The target was the ribonuclease P protein component: MESIRKNDDFRLCYQQGRSCANRYLVLYVRKNGTDTSRIGISVSKKVGNSVVRHRIKRLVKESYRLHEKEFDSGSDYVVVGRRSADGASYQEIERALLALMKSTGSMNR

The starting nanobody, numbered sequentially like the target, was: QVQLVESGGALVQPGGSLRLSCAASGRTDDILSVRWYRQAPGKEREWVAYIDYEIDLTLYEDSVKGRFTISRDDARNTVYLQMNSLKPEDTAVYYCAAYRVEGNTIYTYWGQGTQVTVSS

Folding the sequences together gives this model.
Amino acid sequence: MESIRKNDDFRLCYQQGRSCANRYLVLYVRKNGTDTSRIGISVSKKVGNSVVRHRIKRLVKESYRLHEKEFDSGSDYVVVGRRSADGASYQEIERALLALMKSTGSMNR
Amino acid sequence: QVQLVESGGALVQPGGSLRLSCAASGRTDDILSVRWYRQAPGKEREWVAYIDYEIDLTLYEDSVKGRFTISRDDARNTVYLQMNSLKPEDTAVYYCAAYRVEGNTIYTYWGQGTQVTVSS
Repeated sequence: MESIRKNDDFRLCYQQGRSCANRYLVLYVRKNGTDTSRIGISVSKKVGNSVVRHRIKRLVKESYRLHEKEFDSGSDYVVVGRRSADGASYQEIERALLALMKSTGSMNR
Repeated sequence: QVQLVESGGALVQPGGSLRLSCAASGRTDDILSVRWYRQAPGKEREWVAYIDYEIDLTLYEDSVKGRFTISRDDARNTVYLQMNSLKPEDTAVYYCAAYRVEGNTIYTYWGQGTQVTVSS
């Protein structure tokens, strides 16, 4: 699992990426010009305290890690945790992520 | 659902200032972001500025950075674009677009545009 590190790369996804959202998450997708996909996760302080935000990020990371071979290579993915993600189960986050990957055409199968 | 009305476009001299407004009405809850675009005659529409409601982020196209400021007034459901140090190359129709979540889909709503003309 490769991570987006630079703020400029997050900003390119917000600015140029295809986007889709549901109750729990927003997904931005942008081709990065390489063979390797990367993930970045953002959760605003307005969603909750640091414990809440860390939990949401962990659930998104685990769902991405378990499914990343099902996703297209060569894309930067930015996932934004929405307020309703506070208290969401792993299964709810997993379904939300997979639905957004499908809706953006990011599933390789 | 969401109607957007831009206003504030005018004819100004180089170096002048304008403030554009993008007033939203209808179902304005669950707006994720608002973006300003512009389209000059014979050119493609280009992105200018972006305000994200989920992560409190503003972004600007490089040629307007330091001159333009995007902001919002939640009580009035209005997004502003403050344009300072205007140049002839800023002449365009300016559009706002709101991205709103409805169920599991993002819908994009566009305003009609407002004309900005910068000429000496």

All structures and changes in binding described here were predicted by computer, not measured in the laboratory.

The first step, Asp30→Gly, replaced a CDR1 residue that formed a salt bridge with target Arg82. It yielded a binder predicted to grip less firmly than the starting design, which remained the template, the best design so far. No reliable pose emerged, but glycine probably fell short because it has no side chain to offer the arginine.

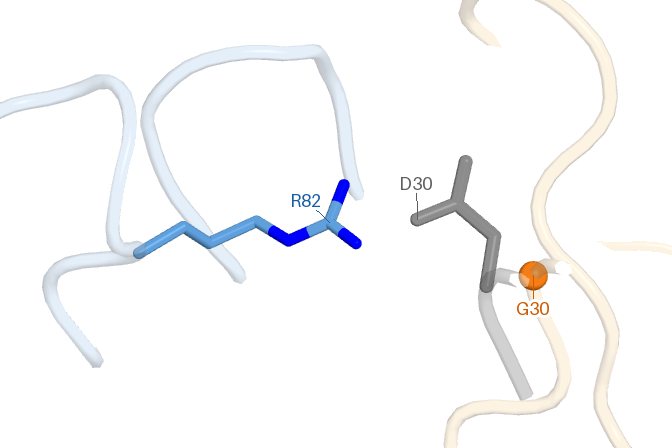
Asp30→Gly beside target Arg82, with the old side chain gray, the new residue orange and the target blue. The close-ups each come from a single predicted structure, whose polar contacts are dashed; a bond that most other predictions lack is treated as absent in the text.

Arg35→Ile altered a CDR1 residue that hydrogen-bonded to the backbone of target Tyr14. Basically, the edit pushed predicted binding sharply downward, and it was dropped. The complex could not be modelled with confidence, though isoleucine's inability to donate a side-chain hydrogen bond was a likely cause.

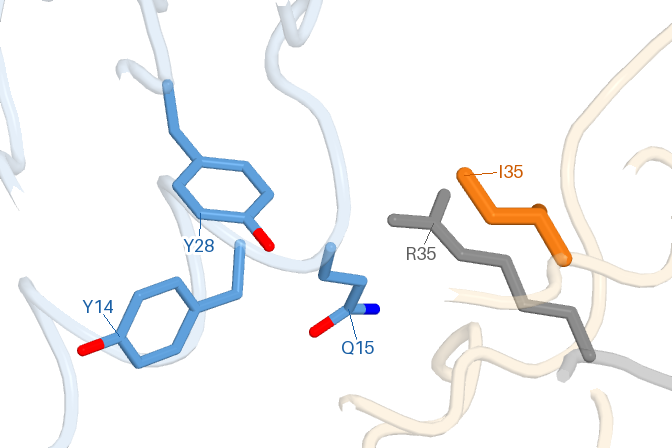
Arg35→Ile with target Tyr14, Gln15 and Tyr28.

Leu57→Glu/Thr105→Val changed a CDR2 leucine resting on target Tyr14 and a CDR3 threonine grazing target Ala21. Our model estimated that the pair greatly diminished binding, so the template stood. The pose was uncertain. Placing a charge against the aromatic ring may have been costly, but the step did not separate the edits.

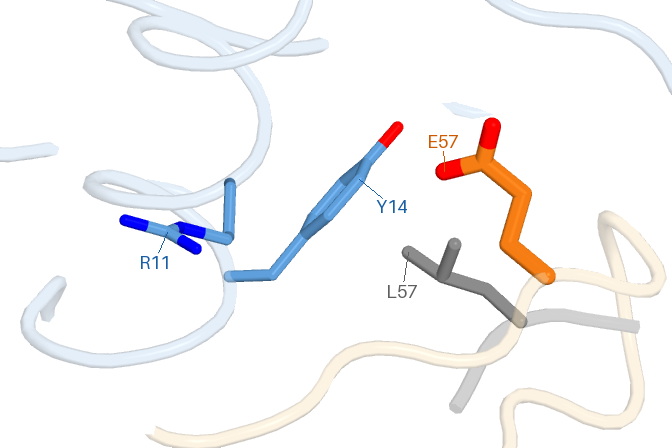
Leu57→Glu with target Arg11 and Tyr14.

Asp30→Asn revisited the salt bridge to target Arg82. The resulting binder was expected to grip about as firmly as the template, which kept Asp30. Asparagine hydrogen-bonded to the same arginine. Taken with the glycine result, this suggested that a polar partner mattered more here than a negative charge.

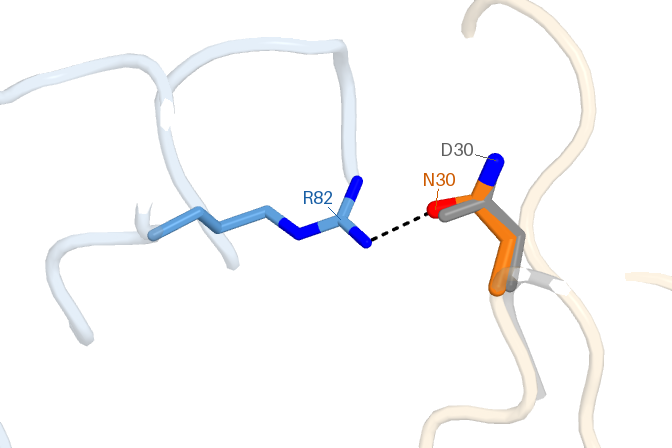
Asp30→Asn beside target Arg82.

Asn104→Lys replaced a CDR3 residue in light contact with target Cys20, Ala21 and Asn22. It drove computed binding far downward and was discarded. Without a trustworthy pose, the size of the loss went unexplained.

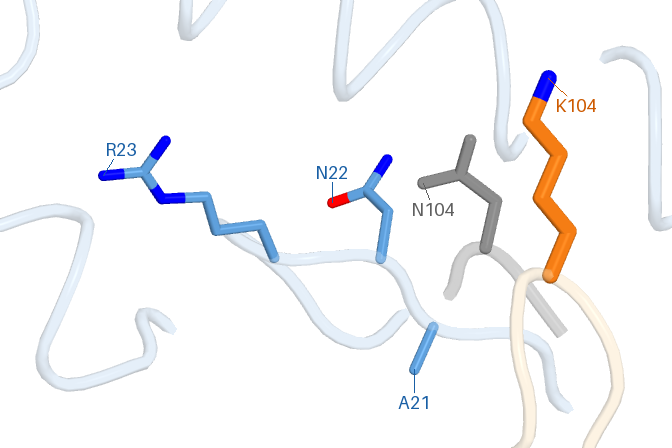
Asn104→Lys with target Ala21, Asn22 and Arg23.

Tyr50→Met exchanged a CDR2 ring that lay against target Tyr14 for a flexible side chain. The model estimated that this boosted binding, and the variant became the template. Methionine only brushed Tyr14, so closer contact was not the explanation. A slimmer residue may have eased crowding around the target's ring.

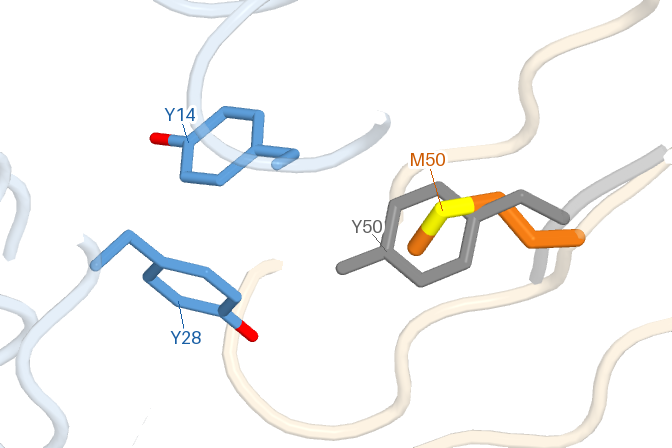
Tyr50→Met with target Tyr14 and Tyr28.

Ser33→Asn enlarged a CDR1 residue that had no consistent contact with the target. It yielded a binder predicted to grip more firmly, and Asn33 joined Met50 in the template. The asparagine just reached target Tyr28 and perhaps filled a small gap, although so slight a contact was thin evidence.

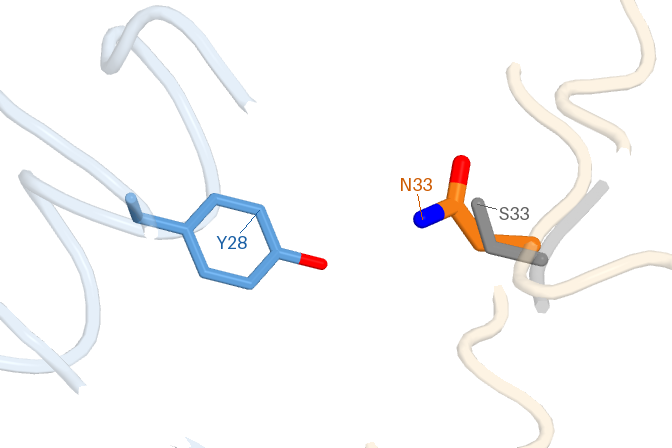
Ser33→Asn beside target Tyr28.

Glu54→Asp/Leu59→Thr shortened two CDR2 side chains: the glutamate formed a salt bridge with target Arg82, and the leucine leaned on target Arg11 and Tyr14. Together they pushed modelled binding steeply downward, and neither was kept. No dependable structure resulted. Reduced reach toward Arg82, lost nonpolar cover on the target helix, or both could have been responsible.

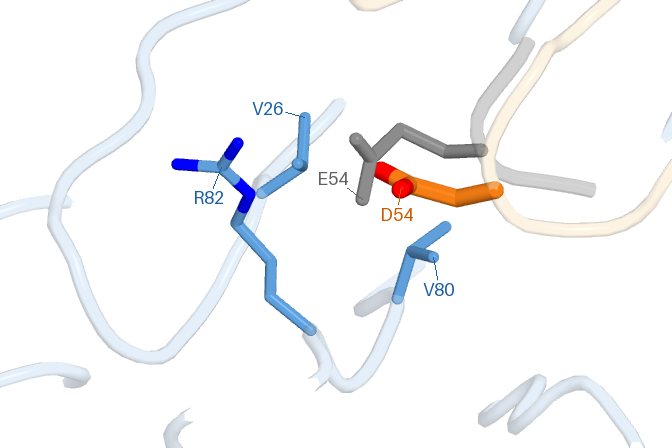
Glu54→Asp with target Val26, Val80 and Arg82.

Asp56→Tyr replaced the CDR2 partner in a salt bridge with target Lys46. Our model estimated that binding diminished, so Asp56 stayed. Tyrosine settled against target Ser44 and Lys46, while the backbone of binder Tyr53 lost its hydrogen bond to that lysine. The new packing apparently did not repay the lost polar interactions.

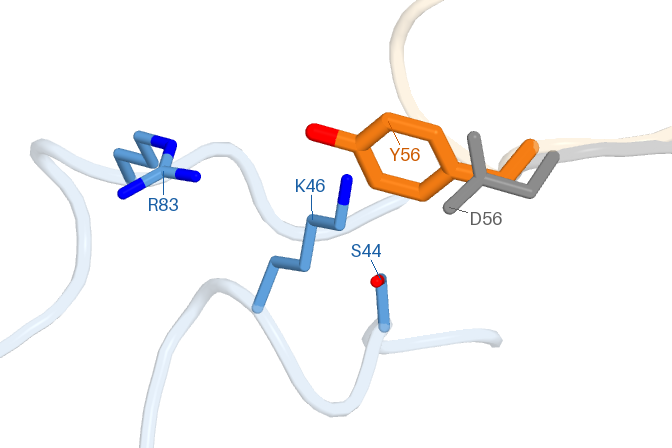
Asp56→Tyr with target Ser44, Lys46 and Arg83.

Ile55→Leu/Tyr107→Arg changed a CDR2 residue lying against target Tyr14 and a CDR3 residue with no persistent target contact. The pair gave a binder predicted to grip more firmly, and both edits entered the template. Leu55 reached target Val80 as well as Tyr14, whereas Arg107 still had no regular partner. Elsewhere, binder Val101 packed against target Asn22, binder Asn104 hydrogen-bonded to it, and binder Thr105 formed a backbone-to-backbone hydrogen bond with target Ala21. Leucine's fit or a better-seated CDR3 may have helped, but neither edit could be credited alone.

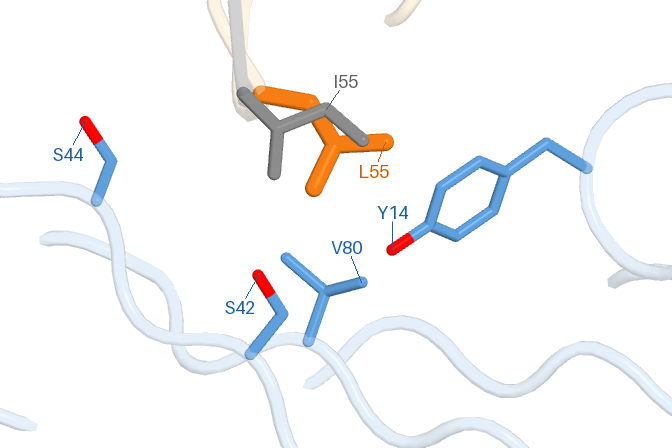
Ile55→Leu with target Tyr14, Ser42, Ser44 and Val80.

Thr105→Met altered the CDR3 residue now bonded to the backbone of target Ala21. Basically, the edit moved predicted binding neither up nor down, and Thr105 was retained. Methionine preserved the bond, presumably because a main-chain interaction asks little of the side chain.

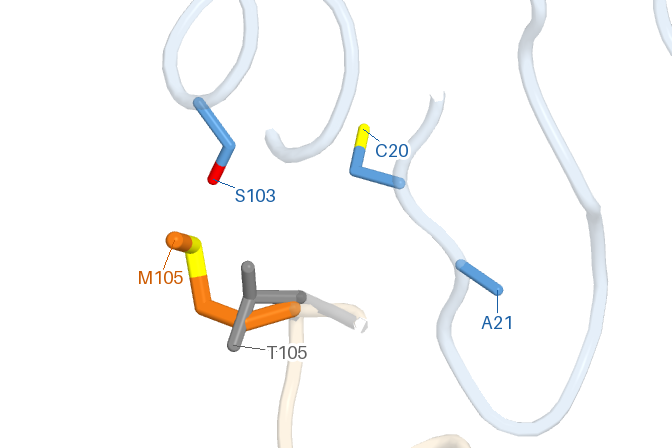
Thr105→Met with target Cys20, Ala21 and Ser103.

Met50→Tyr/Leu55→Ile restored two starting CDR2 residues, where methionine had skimmed target Tyr14 and leucine had spanned Tyr14 and Val80. By the model's estimate, binding diminished, and the template was unchanged. Tyr50 pressed on Tyr14 again, but Ile55 missed Val80. Binder Asp56 also lost its hold on target Lys46, as did binder Leu59 on Tyr14. The restored pair seemed to fit less well among its neighbours, though each edit's share was unresolved.

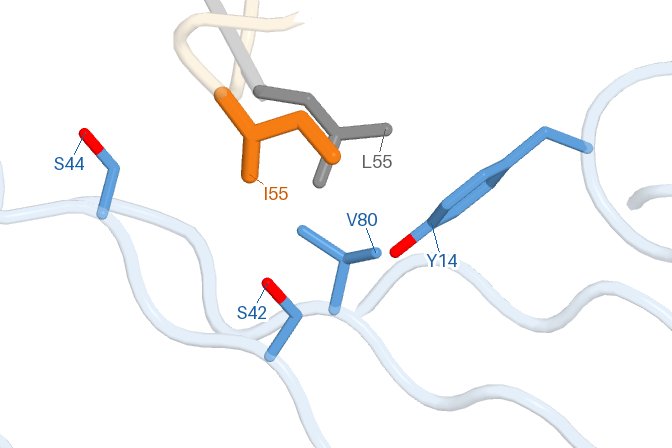
Leu55→Ile with target Tyr14, Ser42, Ser44 and Val80.

Leu55→Val/Tyr99→Leu changed the same bridge between target Tyr14 and Val80, along with a CDR3 tyrosine lacking any stable target contact. This binder was predicted to grip far less firmly and was set aside. Val55 reached only Val80, and Leu99 grazed target Ser19. Binder Asn33 gained a hydrogen bond to target Tyr28, but binder Tyr53 lost its bond to target Lys46, and CDR3 released target Asn22. Valine may have been too short, or Tyr99 may have supported the loop.

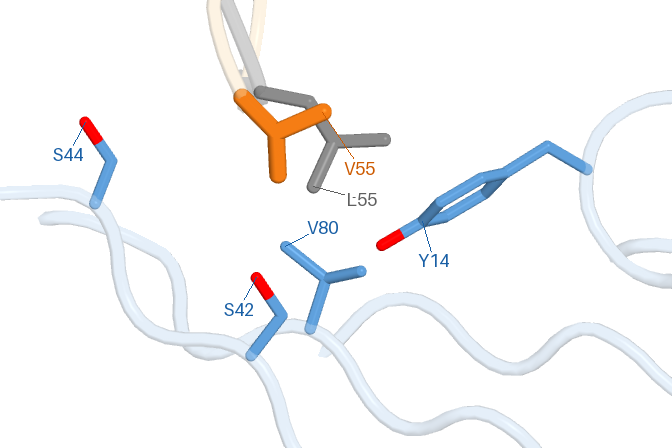
Leu55→Val with target Tyr14, Ser42, Ser44 and Val80.

Asn104→Lys recurred on a template in which the asparagine hydrogen-bonded to target Asn22 and, through its backbone, to target Ser103. The edit pushed computed binding downward and was not adopted. Lysine made only glancing contact with target Cys20, Ala21 and Ser103, while binder Val101 left Asn22 and binder Thr105 lost its backbone bond. Both lysine results suggested that a long, charged side chain kept CDR3 from seating closely.

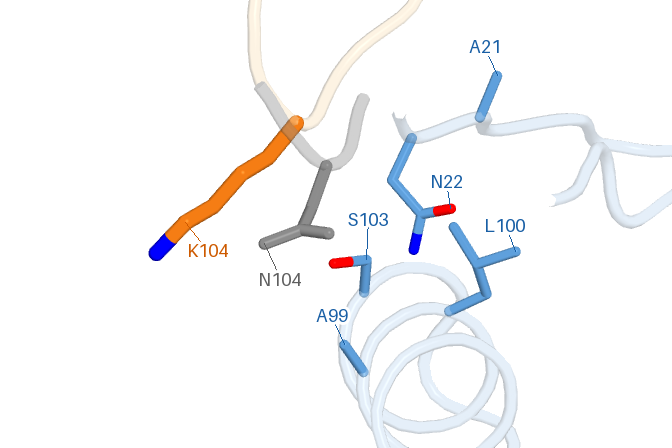
Asn104→Lys with target Ala21, Asn22, Ala99, Leu100 and Ser103.

Ile106→Met replaced a CDR3 residue lying along the target strand at Ser19, Cys20 and Ala21. Our model estimated that the edit diminished binding, so Ile106 remained. Methionine packed against Ser19 alone, suggesting that branched isoleucine covered this strand better than a flexible chain did.

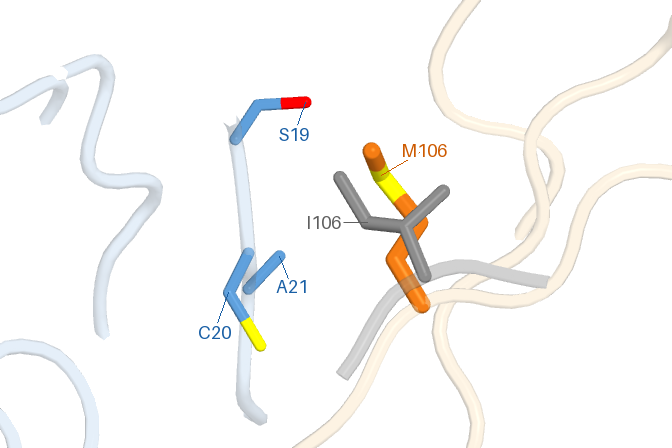
Ile106→Met with target Ser19, Cys20 and Ala21.

Glu54→Leu removed a CDR2 side chain that both lay against target Arg82 and paired with its charge. It yielded a binder expected to grip about as firmly, and the template kept Glu54. Leucine packed against target Val80, and its backbone hydrogen-bonded to target Ser44. These gains may have offset the loss of the Arg82 contact, of binder Asp56's salt bridge and of CDR3's contacts with target Asn22.

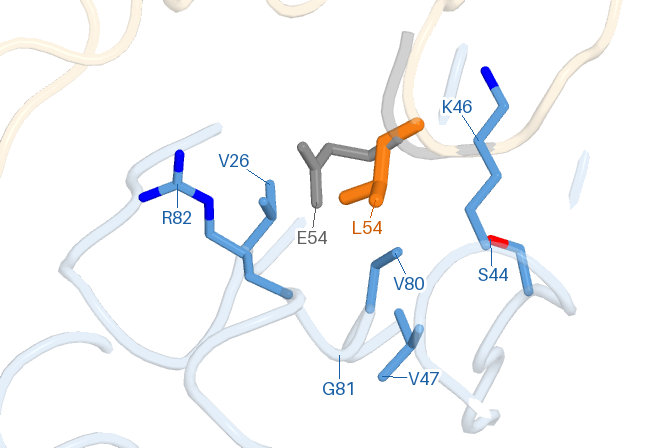
Glu54→Leu with nearby target residues, including Ser44, Lys46, Val80 and Arg82.

The best design of the series carried Ser33→Asn/Tyr50→Met/Ile55→Leu/Tyr107→Arg. It had a confidently modelled interface and was predicted to bind far better than the start.

Its sequence was: QVQLVESGGALVQPGGSLRLSCAASGRTDDILNVRWYRQAPGKEREWVAMIDYELDLTLYEDSVKGRFTISRDDARNTVYLQMNSLKPEDTAVYYCAAYRVEGNTIRTYWGQGTQVTVSS

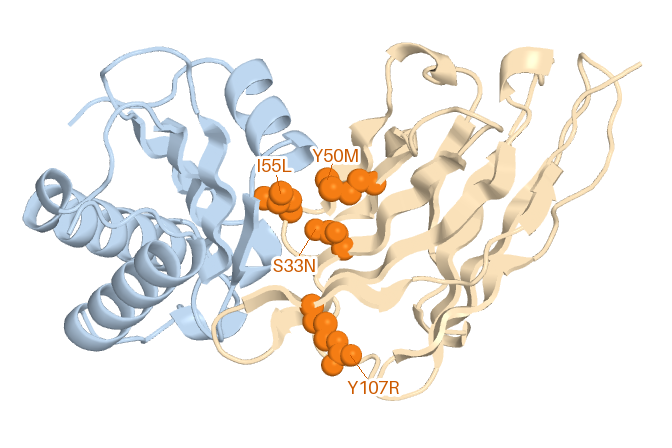
The final complex, with the target pale blue, the binder pale orange and side chains that differ from the start as orange spheres.

Overall, the predictions favored aliphatic side chains around target Tyr14: methionine at binder position 50 and leucines at 55, 57 and 59, although the leucines were tested only in paired edits. Around this patch they favored polar partners, namely Arg35 for the backbone of the target helix, Asp56 for target Lys46, aspartate or asparagine at 30 for target Arg82, and Asn33 near target Tyr28. In CDR3, they favored a compact, hydrogen-bonding Asn104 beside target Asn22 and a branched Ile106 on the adjoining target strand. Binder position 54 tolerated leucine, and 105 tolerated methionine.

The predictions argued against glycine at binder position 30, isoleucine at 35, tyrosine at 56, lysine at 104 and methionine at 106. Less certainly, they also argued against making the leucines around target Tyr14 shorter or more polar.